# Fitting a helical minibinder to a DUF1579 protein

The chemical problem at this site is that hydrophobic side chains, spread over strands and glycine-rich loops, lie among arginines and glutamates. A binder has to cover the greasy parts while accommodating both charges. The target is a DUF1579 domain-containing protein from Alphaproteobacteria.

Target sequence: MRALLAALALAGCASVARADEPLAAMAFFEGCWVGAFEGAGELRDARCFSPMQGGKQWRDTHEVVGTGYGGETIYAWDADAGRIDIAYYANDGGLMRGAATSNAAGFDVSDARYVGADGSVQRLRSRYVRTTQGFETITEREEGGVWRPFMRIAYTRRAAE

Starting 92-residue minibinder: NLIGILFDYIAMYSSLKSIKKAKNDEELEEKAEALLERLAKSPGMRKYYKKFLKIFEEAKDEEDFIEKLEELEKEVEKDAKKLYKRIKKASK

Co-folded model of the target and the binder:
């Protein structure tokens, strides 16, 4: 019986049990950000992300500074669809429902339906893209079956925590 | 409402920037025609429809077209800034 037992001495680490947390990619966004709107140089979005239920859900709140417009988004894992479910509640009564996926380039919102308080309907999709200073959102709006540019916001972390 | 109008100005800016980044003439024409179609259906954007249509029909070449688009972009930014100041005052 030769050196068969020498290999067991190297296998001393307990296996790290742990399924990936389905919203683990949200952790990058935790904290507060200030977004600059491309094309509206002084306009800012103040936006903060935080975990809920120990990270089983996430939430962000935002306000377009100086306008009174803002809202809250809830992010939850939809295990049946294999995607992140989003629900956005605007402080003027608007409602948006959609889905998102994370990927190597960032975080994509695809299949979002926004209903304004007046009953108007818009279809929106966004890419979240990492940058050297934080992230950007690139949003398109569907018009007549075609996705068209809508807005681009560049976020950087708020300096004071 | 005024915030919705502000977002429409931001959307106009984004459309103009996208047209300037078209990779070839076919893509540029598709994007320009799409913007014209959207503006034609938007009563509050009538002045931009007229200006963009004139640029699209009258530009001498691509360089001239891009230069005129940049002038229009600056006008949209200026209008958005004025509207934002108005919103801030009304929110006080």
């Amino acid at each position: 019986m030769r050196a068969l037992l020498a290999a067991l001495a190297l296998a001393g680490c307990a296996s790290v049990a742990r399924a990936d947390e389905p919203l683990a990619a949200m952790a990058f966004f935790e904290g507060c950000w200030v977004g600059a709107f491309e094309g509206a140089g002084e306009l800012r979005d103040a936006r903060c992300f935080s975990p809920m239920q120990g990270g089983k859900q996430w939430r962000d709140t935002h306000e377009v500074v100086g306008t009174g417009y803002g809202g809250e988004t809830i992010y939850a894992w939809d295990a049946d669809a294999g995607r992140i479910d989003i629900a956005y509640y605007a402080n003027d009564g608007g409602l948006m429902r959609g889905a998102a996926t994370s990927n190597a380039a960032g975080f994509d919102v695809s299949d979002a339906r926004y209903v304004g308080a007046d009953g108007s309907v818009q279809r929106l999709r966004s890419r979240y893209v990492r940058t050297t200073q934080g992230f950007e959102t690139i949003t398109e709006r569907e018009e007549g079956g075609v996705w068209r540019p809508f807005m681009r916001i560049a976020y950087t972390r708020r300096a004071a925590e | 409402n005024l915030i919705g109008i502000l977002f429409d100005y931001i959307a106009m800016y984004s459309s103009l920037k996208s047209i300037k980044k078209a990779k070839n003439d076919e893509e540029l024409e598709e994007k320009a025609e799409a913007l014209l179609e959207r503006l034609a259906k938007s009563p509050g954007m009538r002045k931009y429809y007229k200006k963009f249509l004139k640029i699209f029909e009258e530009a001498k070449d691509e360089e001239d077209f891009i230069e005129k688009l940049e002038e229009l972009e600056k006008e949209v930014e200026k209008d958005a800034k004025k509207l934002y100041k108005r919103i801030k005052k009304a929110s006080k």

Every structure and binding outcome here is a prediction, with no measured affinities behind it. Each step modifies the current lead, initially the starting design, and is compared with it. Substituted residues are the binder's, and their contact partners are the target's.

## Step 1: A11L/S18K/K81V/S91Q

On helix 1, A11 rests against target F150 and S18 grazes P149. On helix 4, K81 pairs with target E42 and S91 brushes G66 and T67.

The variant is expected to be a much weaker binder, with no reliable pose. Crowding at F150 or the loss of the salt bridge could be responsible.

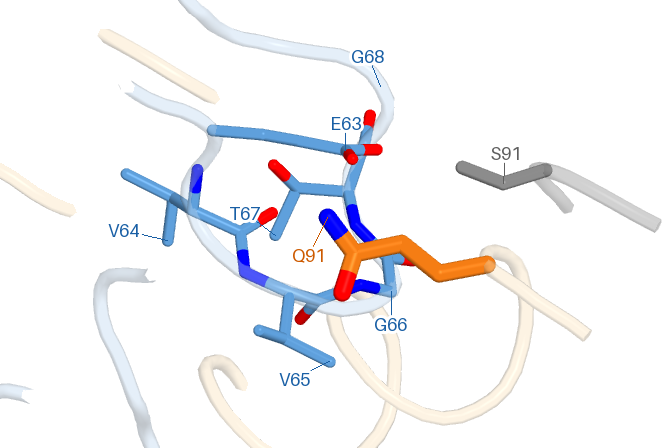
S91Q laid onto the lead's pose near target V65, G66 and T67, with the old side chain gray, the new one orange and target residues blue. Each close-up shows one of several predicted models, with close polar atoms joined by dashes; the text goes by what most predictions agree on, which may be fewer bonds.

## Step 2: A11G/Y13F/S14T/S91A

Besides A11 and S91, this changes Y13, which lies on target E38 and G39, and S14, which touches P149 and hydrogen-bonds to the F150 backbone.

These substitutions are expected to reduce affinity, and the placement becomes uncertain. Glycine may loosen the helix and uncover F150, but its effect is not isolated.

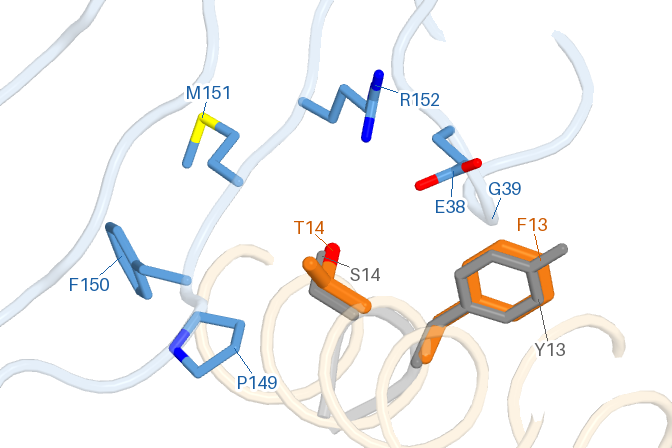
S14T and Y13F beside target E38, G39, P149 and F150.

## Step 3: L6F/R38K

L6 packs against target L43. R38, on helix 2, forms a salt bridge with target E143 while sitting near the like-charged R141.

Much weaker binding is predicted, without a dependable pose. Lysine keeps the charge, so the cause may be its different reach or the bulk of phenylalanine.

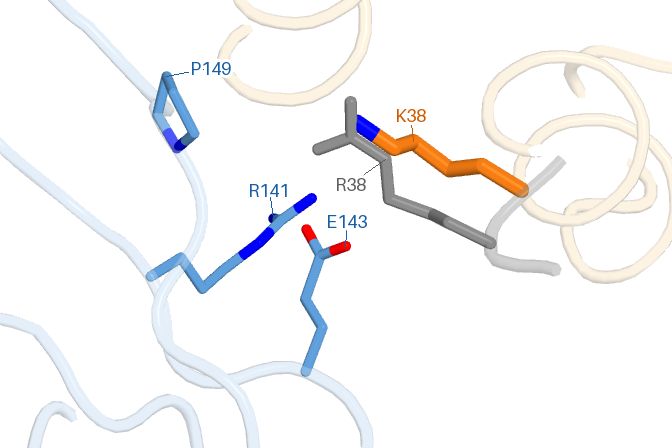
R38K near target R141, E143 and P149.

## Step 4: L6V/I10L

L6 covers target L43, and I10 meets F37, A40 and M151.

The pair is expected to reduce affinity sharply, and the model cannot settle on a pose. Both positions stay hydrophobic, which suggests that shape matters too.

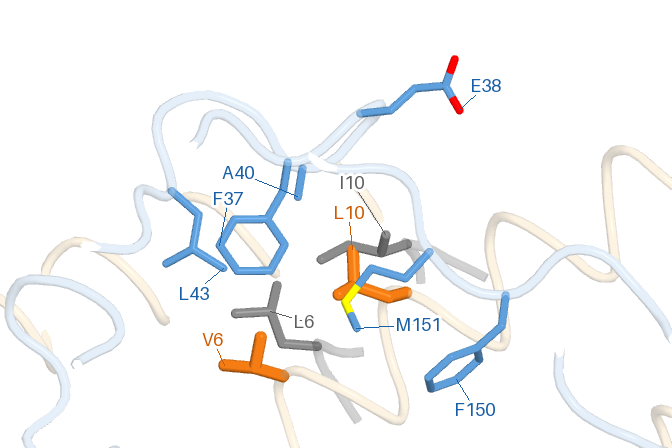
I10L and L6V by target F37, A40, L43 and M151.

## Step 5: F7M/A11L/S14R/Y84R

F7 sits against target Y69, F150 and M151, with A11 and S14 also at F150. Y84 lies on target E42, L43 and T67 and hydrogen-bonds to the V65 backbone.

This is expected to be a far weaker binder, with no trustworthy placement. It plausibly suffers from losing aromatic packing and adding positive charge to an arginine-rich site.

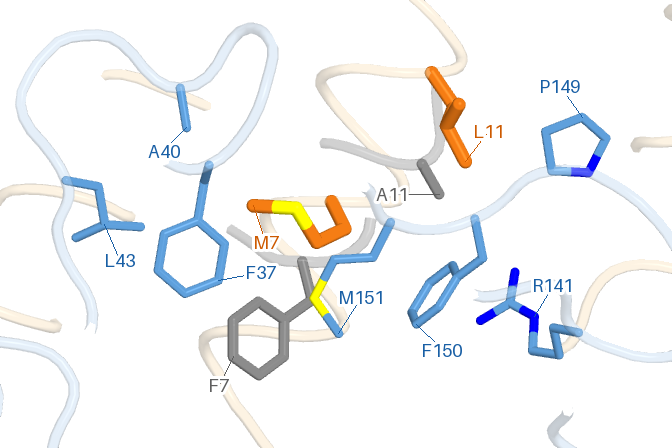
F7M and A11L near target P149, F150 and M151.

## Step 6: L6K/A34G/K81A

The original residues contact target L43, R148 and E42, respectively.

Predicted affinity falls steeply and no clear pose emerges. A charge beside L43 is a likely cost, though the E42 salt bridge is removed as well.

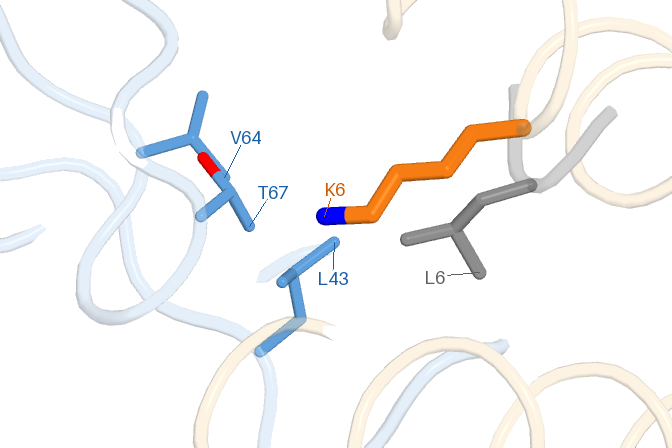
L6K laid onto the lead's pose near target L43, V64 and T67.

## Step 7: I3N/I87M

Both isoleucines pack against target T67, and I3 also reaches Y69.

The result is expected to be a much weaker binder, and its position is unresolved. Polar asparagine and flexible methionine may cover this loop poorly.

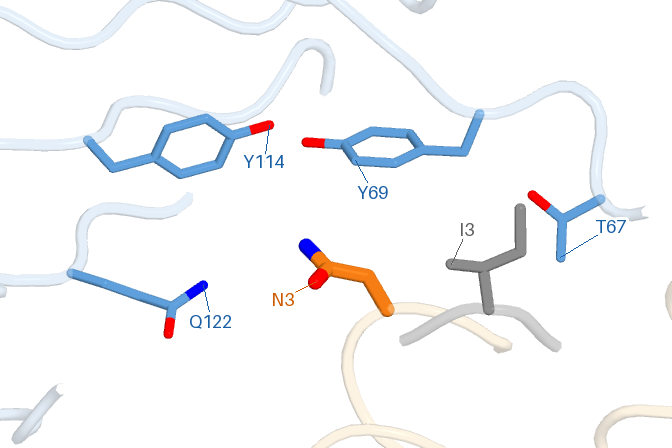
I3N laid onto the lead's pose beside target T67 and Y69.

## Step 8: A11F/S14E/A80Y/I87V

A11 and S14 face target F150, A80 just reaches G39 and A40, and I87 rests on T67.

A large loss of affinity is expected, with no convincing pose. Larger side chains at 11 and 14 could hold helix 1 away from the target strand.

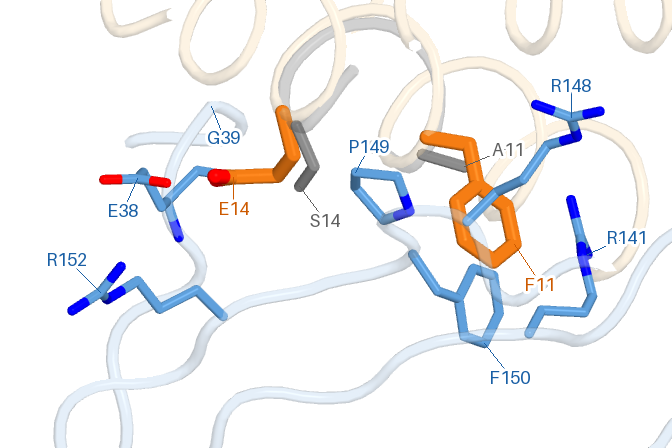
S14E and A11F laid onto the lead's pose near target R148, P149 and F150.

## Step 9: I10V/R38T/I87V

I10 contacts target F37, A40 and M151, R38 pairs with E143, and I87 touches T67.

The design is expected to be a far weaker binder and lacks a reliable pose. Shortening all these side chains together may remove too much contact.

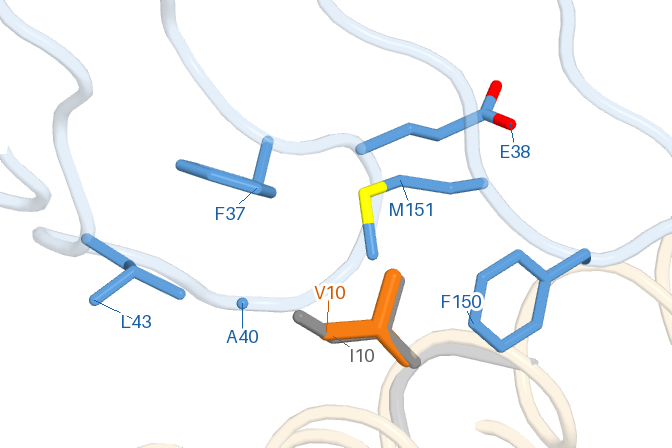
I10V among target F37, A40, L43 and M151.

## Step 10: D8E/K21R/A80F

D8 only grazes target R141, K21 sits near the like-charged R152, and A80 scarcely meets G39 and A40.

This combination is expected to enhance affinity greatly, and it becomes the current lead. E8 forms a salt bridge with target R141, and R21 forms one with E38 while staying near R152. F80 packs on target A40 and L43. Binder I10 trades A40 for L43, and S14 adds a hydrogen bond to the M151 backbone. Extra reach at underused positions is the likely benefit, although the substitutions share the credit.

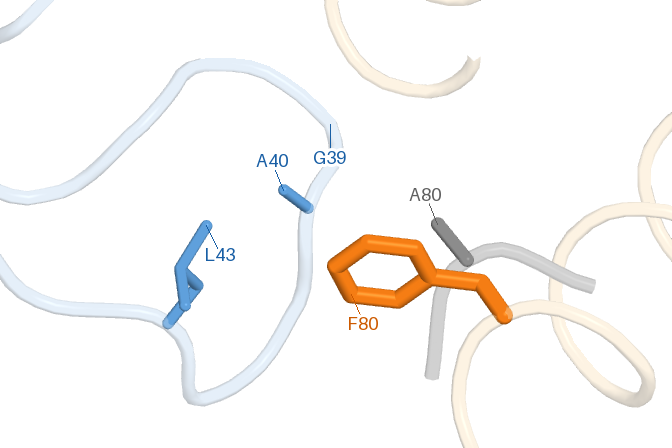
A80F beside target G39, A40 and L43.

## Step 11: K17Y/R38Q/I87W

K17 leans on target E38, and I87 on T67. R38 pairs with target E143 and, in this lead, hydrogen-bonds to the P149 backbone.

The substitutions are expected to reduce affinity greatly, leaving the pose uncertain. The new rings may be too large, and glutamine cannot keep the salt bridge.

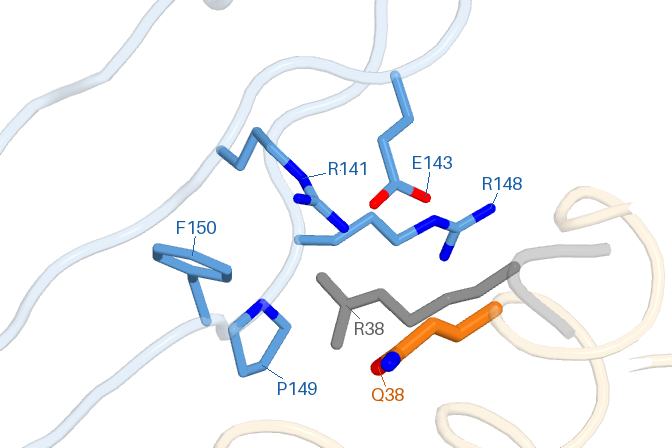
R38Q near target R141, E143, R148 and P149.

## Step 12: Y13F/E62S

Y13 now lies over target G39 and A40, while E62 has no lasting target contact.

The variant is expected to be a stronger binder and takes over as lead. F13 keeps the same partners, so the hydroxyl seems dispensable, and S62 remains off the interface. Binder S18 gains packing on target P149, but S14 loses its hydrogen bonds to the target backbone and Y84 leaves T67. These contacts do not clearly explain the gain.

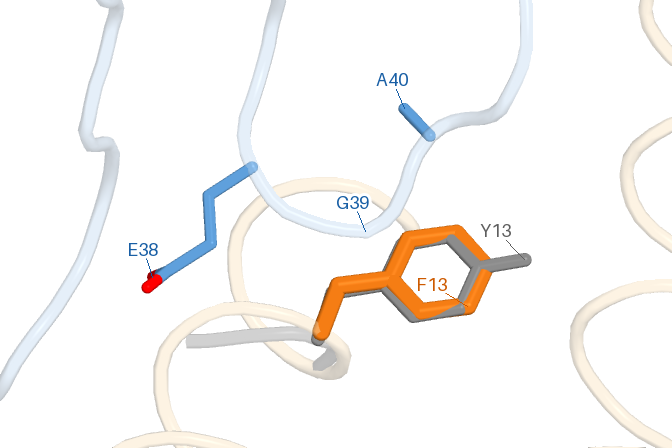
Y13F over target E38, G39 and A40.

## Step 13: E8Q/A11Y/K17L/K88T

E8 pairs with target R141. A11 packs on target F150, with a hydrogen bond between their backbones. K17 touches target E38, and K88 touches G66.

Binding is predicted to be much weaker. Y11 packs on target P149 and F150 without that hydrogen bond, and Q8 loses R141. L17 still meets E38 and T88 bonds to the G66 backbone, but these apparently cannot offset the polar losses, which include binder R38's bond to P149.

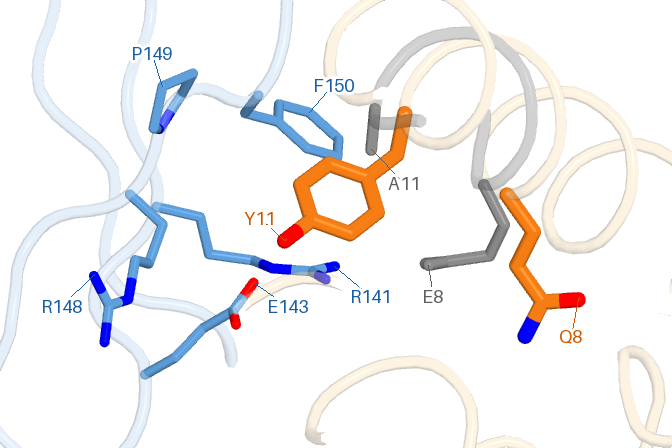
A11Y and E8Q near target R141, P149 and F150.

## Step 14: F13D/R38E/E77K

F13 covers target G39 and A40, R38 pairs with E143 near R141, and E77 skims G39.

This set is expected to reduce affinity severely. Binder E38 pairs with target R141 but now faces E143, exchanging one repulsion for another. D13 keeps only G39, K77 barely engages, and binder F7 loses target F150. Poorer hydrophobic coverage probably contributes.

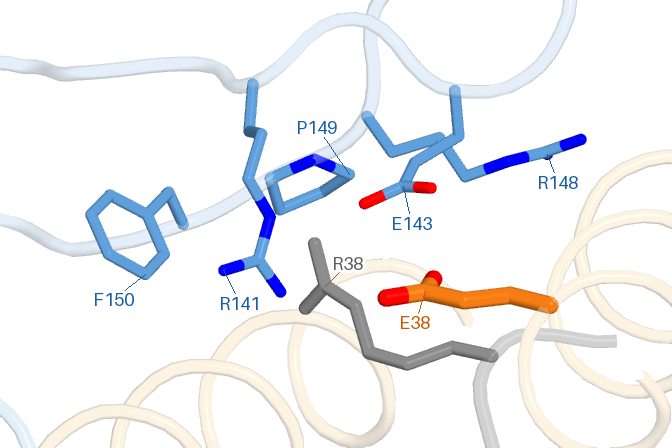
R38E among target R141, E143 and R148.

## Step 15: F7Y/S14I/E37D/R38Y

F7 contacts target Y69, F150 and M151, and S14 contacts P149 and F150. Binder E37 and R38 form salt bridges with target R148 and E143, respectively.

The outcome is expected to be a weaker binder. Y7 keeps its partners, and I14 packs on target E38, P149 and M151. D37 hardly reaches target R148, and Y38 packs there instead of pairing with E143. Helix 2 thus loses its salt bridges, a plausible cause.

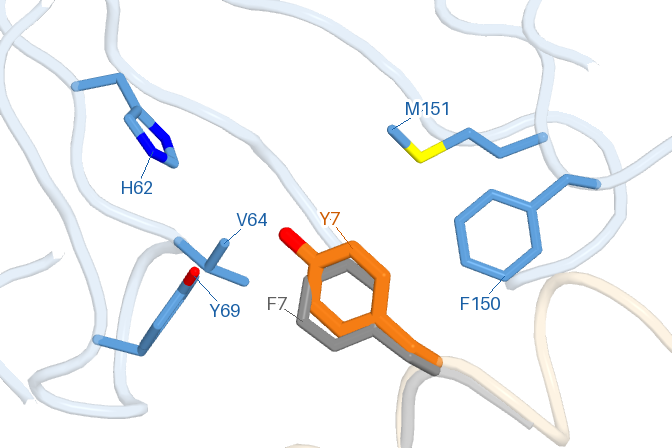
F7Y beside target Y69, F150 and M151.

## Step 16: S14T/K17G/R38T/E77Q

S14 touches target P149 and F150, and K17 touches E38. R38 engages target E143 and P149 near R141, while E77 grazes G39.

Together these are expected to enhance affinity, giving a new lead. T14 adds packing on target M151 and hydrogen-bonds to the F150 and R152 backbones. T38 bonds to target E143 and R148 without placing a charge near R141. Q77 bonds to the G39 backbone, while G17 largely withdraws from target E38.

Threonine's small size and hydroxyl appear to suit both spots. However, S14T and R38T each occurred in a losing variant earlier, so the surrounding residues probably matter.

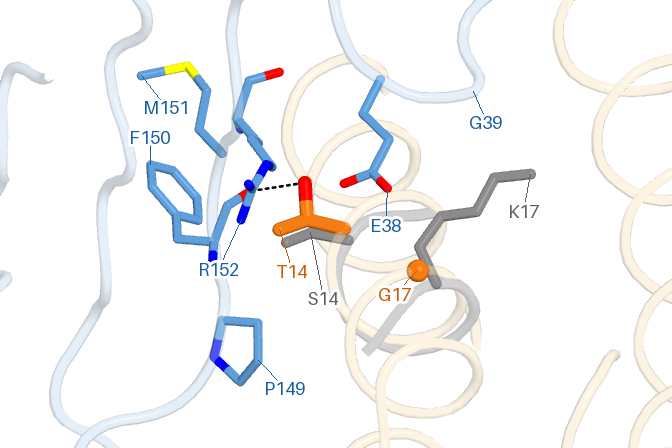
S14T and K17G near target E38, P149, F150 and R152.

## Step 17: I10V/E37D

I10 packs on target F37, L43 and M151, and binder E37 pairs with target R148.

Predicted affinity is essentially unchanged, so the lead stays. V10 gives up L43 but keeps F37 and M151, and D37 retains the salt bridge. This background seems to tolerate shorter residues of the same chemistry.

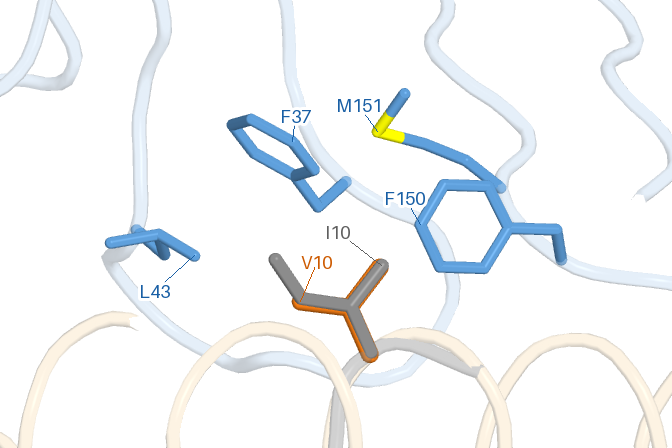
I10V by target F37, L43 and M151.

## Step 18: F7M/I10D/F13K

F7 covers target Y69, F150 and M151, I10 covers F37, L43 and M151, and F13 covers G39 and A40.

The variant is expected to be a much weaker binder, with no credible pose. Putting charges on this hydrophobic face, particularly at position 10, is the likely reason.

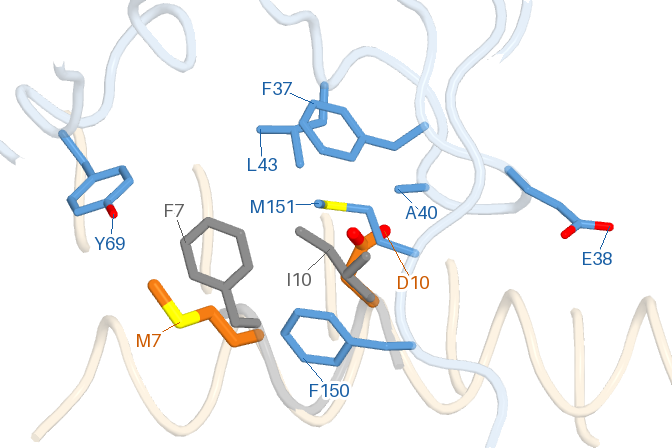
I10D and F7M laid onto the lead's pose near target F37, Y69, F150 and M151.

## What the predictions favor

The best design comes from step 16 and carries D8E/Y13F/S14T/K17G/K21R/R38T/E62S/E77Q/A80F. It has a confidently modelled interface and is expected to be a much stronger binder than the start.

Final sequence: NLIGILFEYIAMFTSLGSIKRAKNDEELEEKAEALLETLAKSPGMRKYYKKFLKIFEEAKDSEDFIEKLEELEKEVQKDFKKLYKRIKKASK

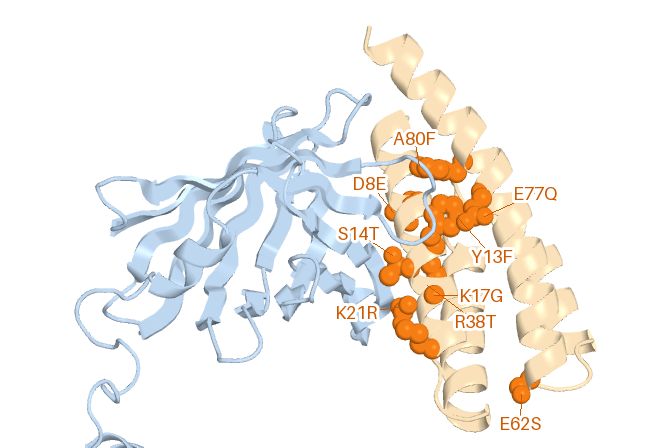
The final complex, with the target pale blue, the binder pale orange and side chains that differ from the start as orange spheres.

Because substitutions always come in groups, these preferences are inferences. The predictions favor a hydrophobic face on helix 1: isoleucine at 3 and phenylalanine at 7 against target Y69, with F7 extending to F150 and M151, leucine at 6 on L43, and isoleucine or valine at 10 on F37 and M151. Phenylalanines at 13 and 80 cover the target loop around A40, while binder Y84 and I87 contact the V65–T67 loop.

Along target P149–R152, small residues are favored, with alanine at 11 and threonine at 14 close enough to hydrogen-bond to the backbone. Around the rim, the models favor acids at 8 and 37 for target R141 and R148, arginine at 21 for target E38, and neutral hydrogen bonders at 38 and 77. They argue against charges at 6, 10 or 13, bulk at 11 or 14, and giving up salt bridges without a polar replacement.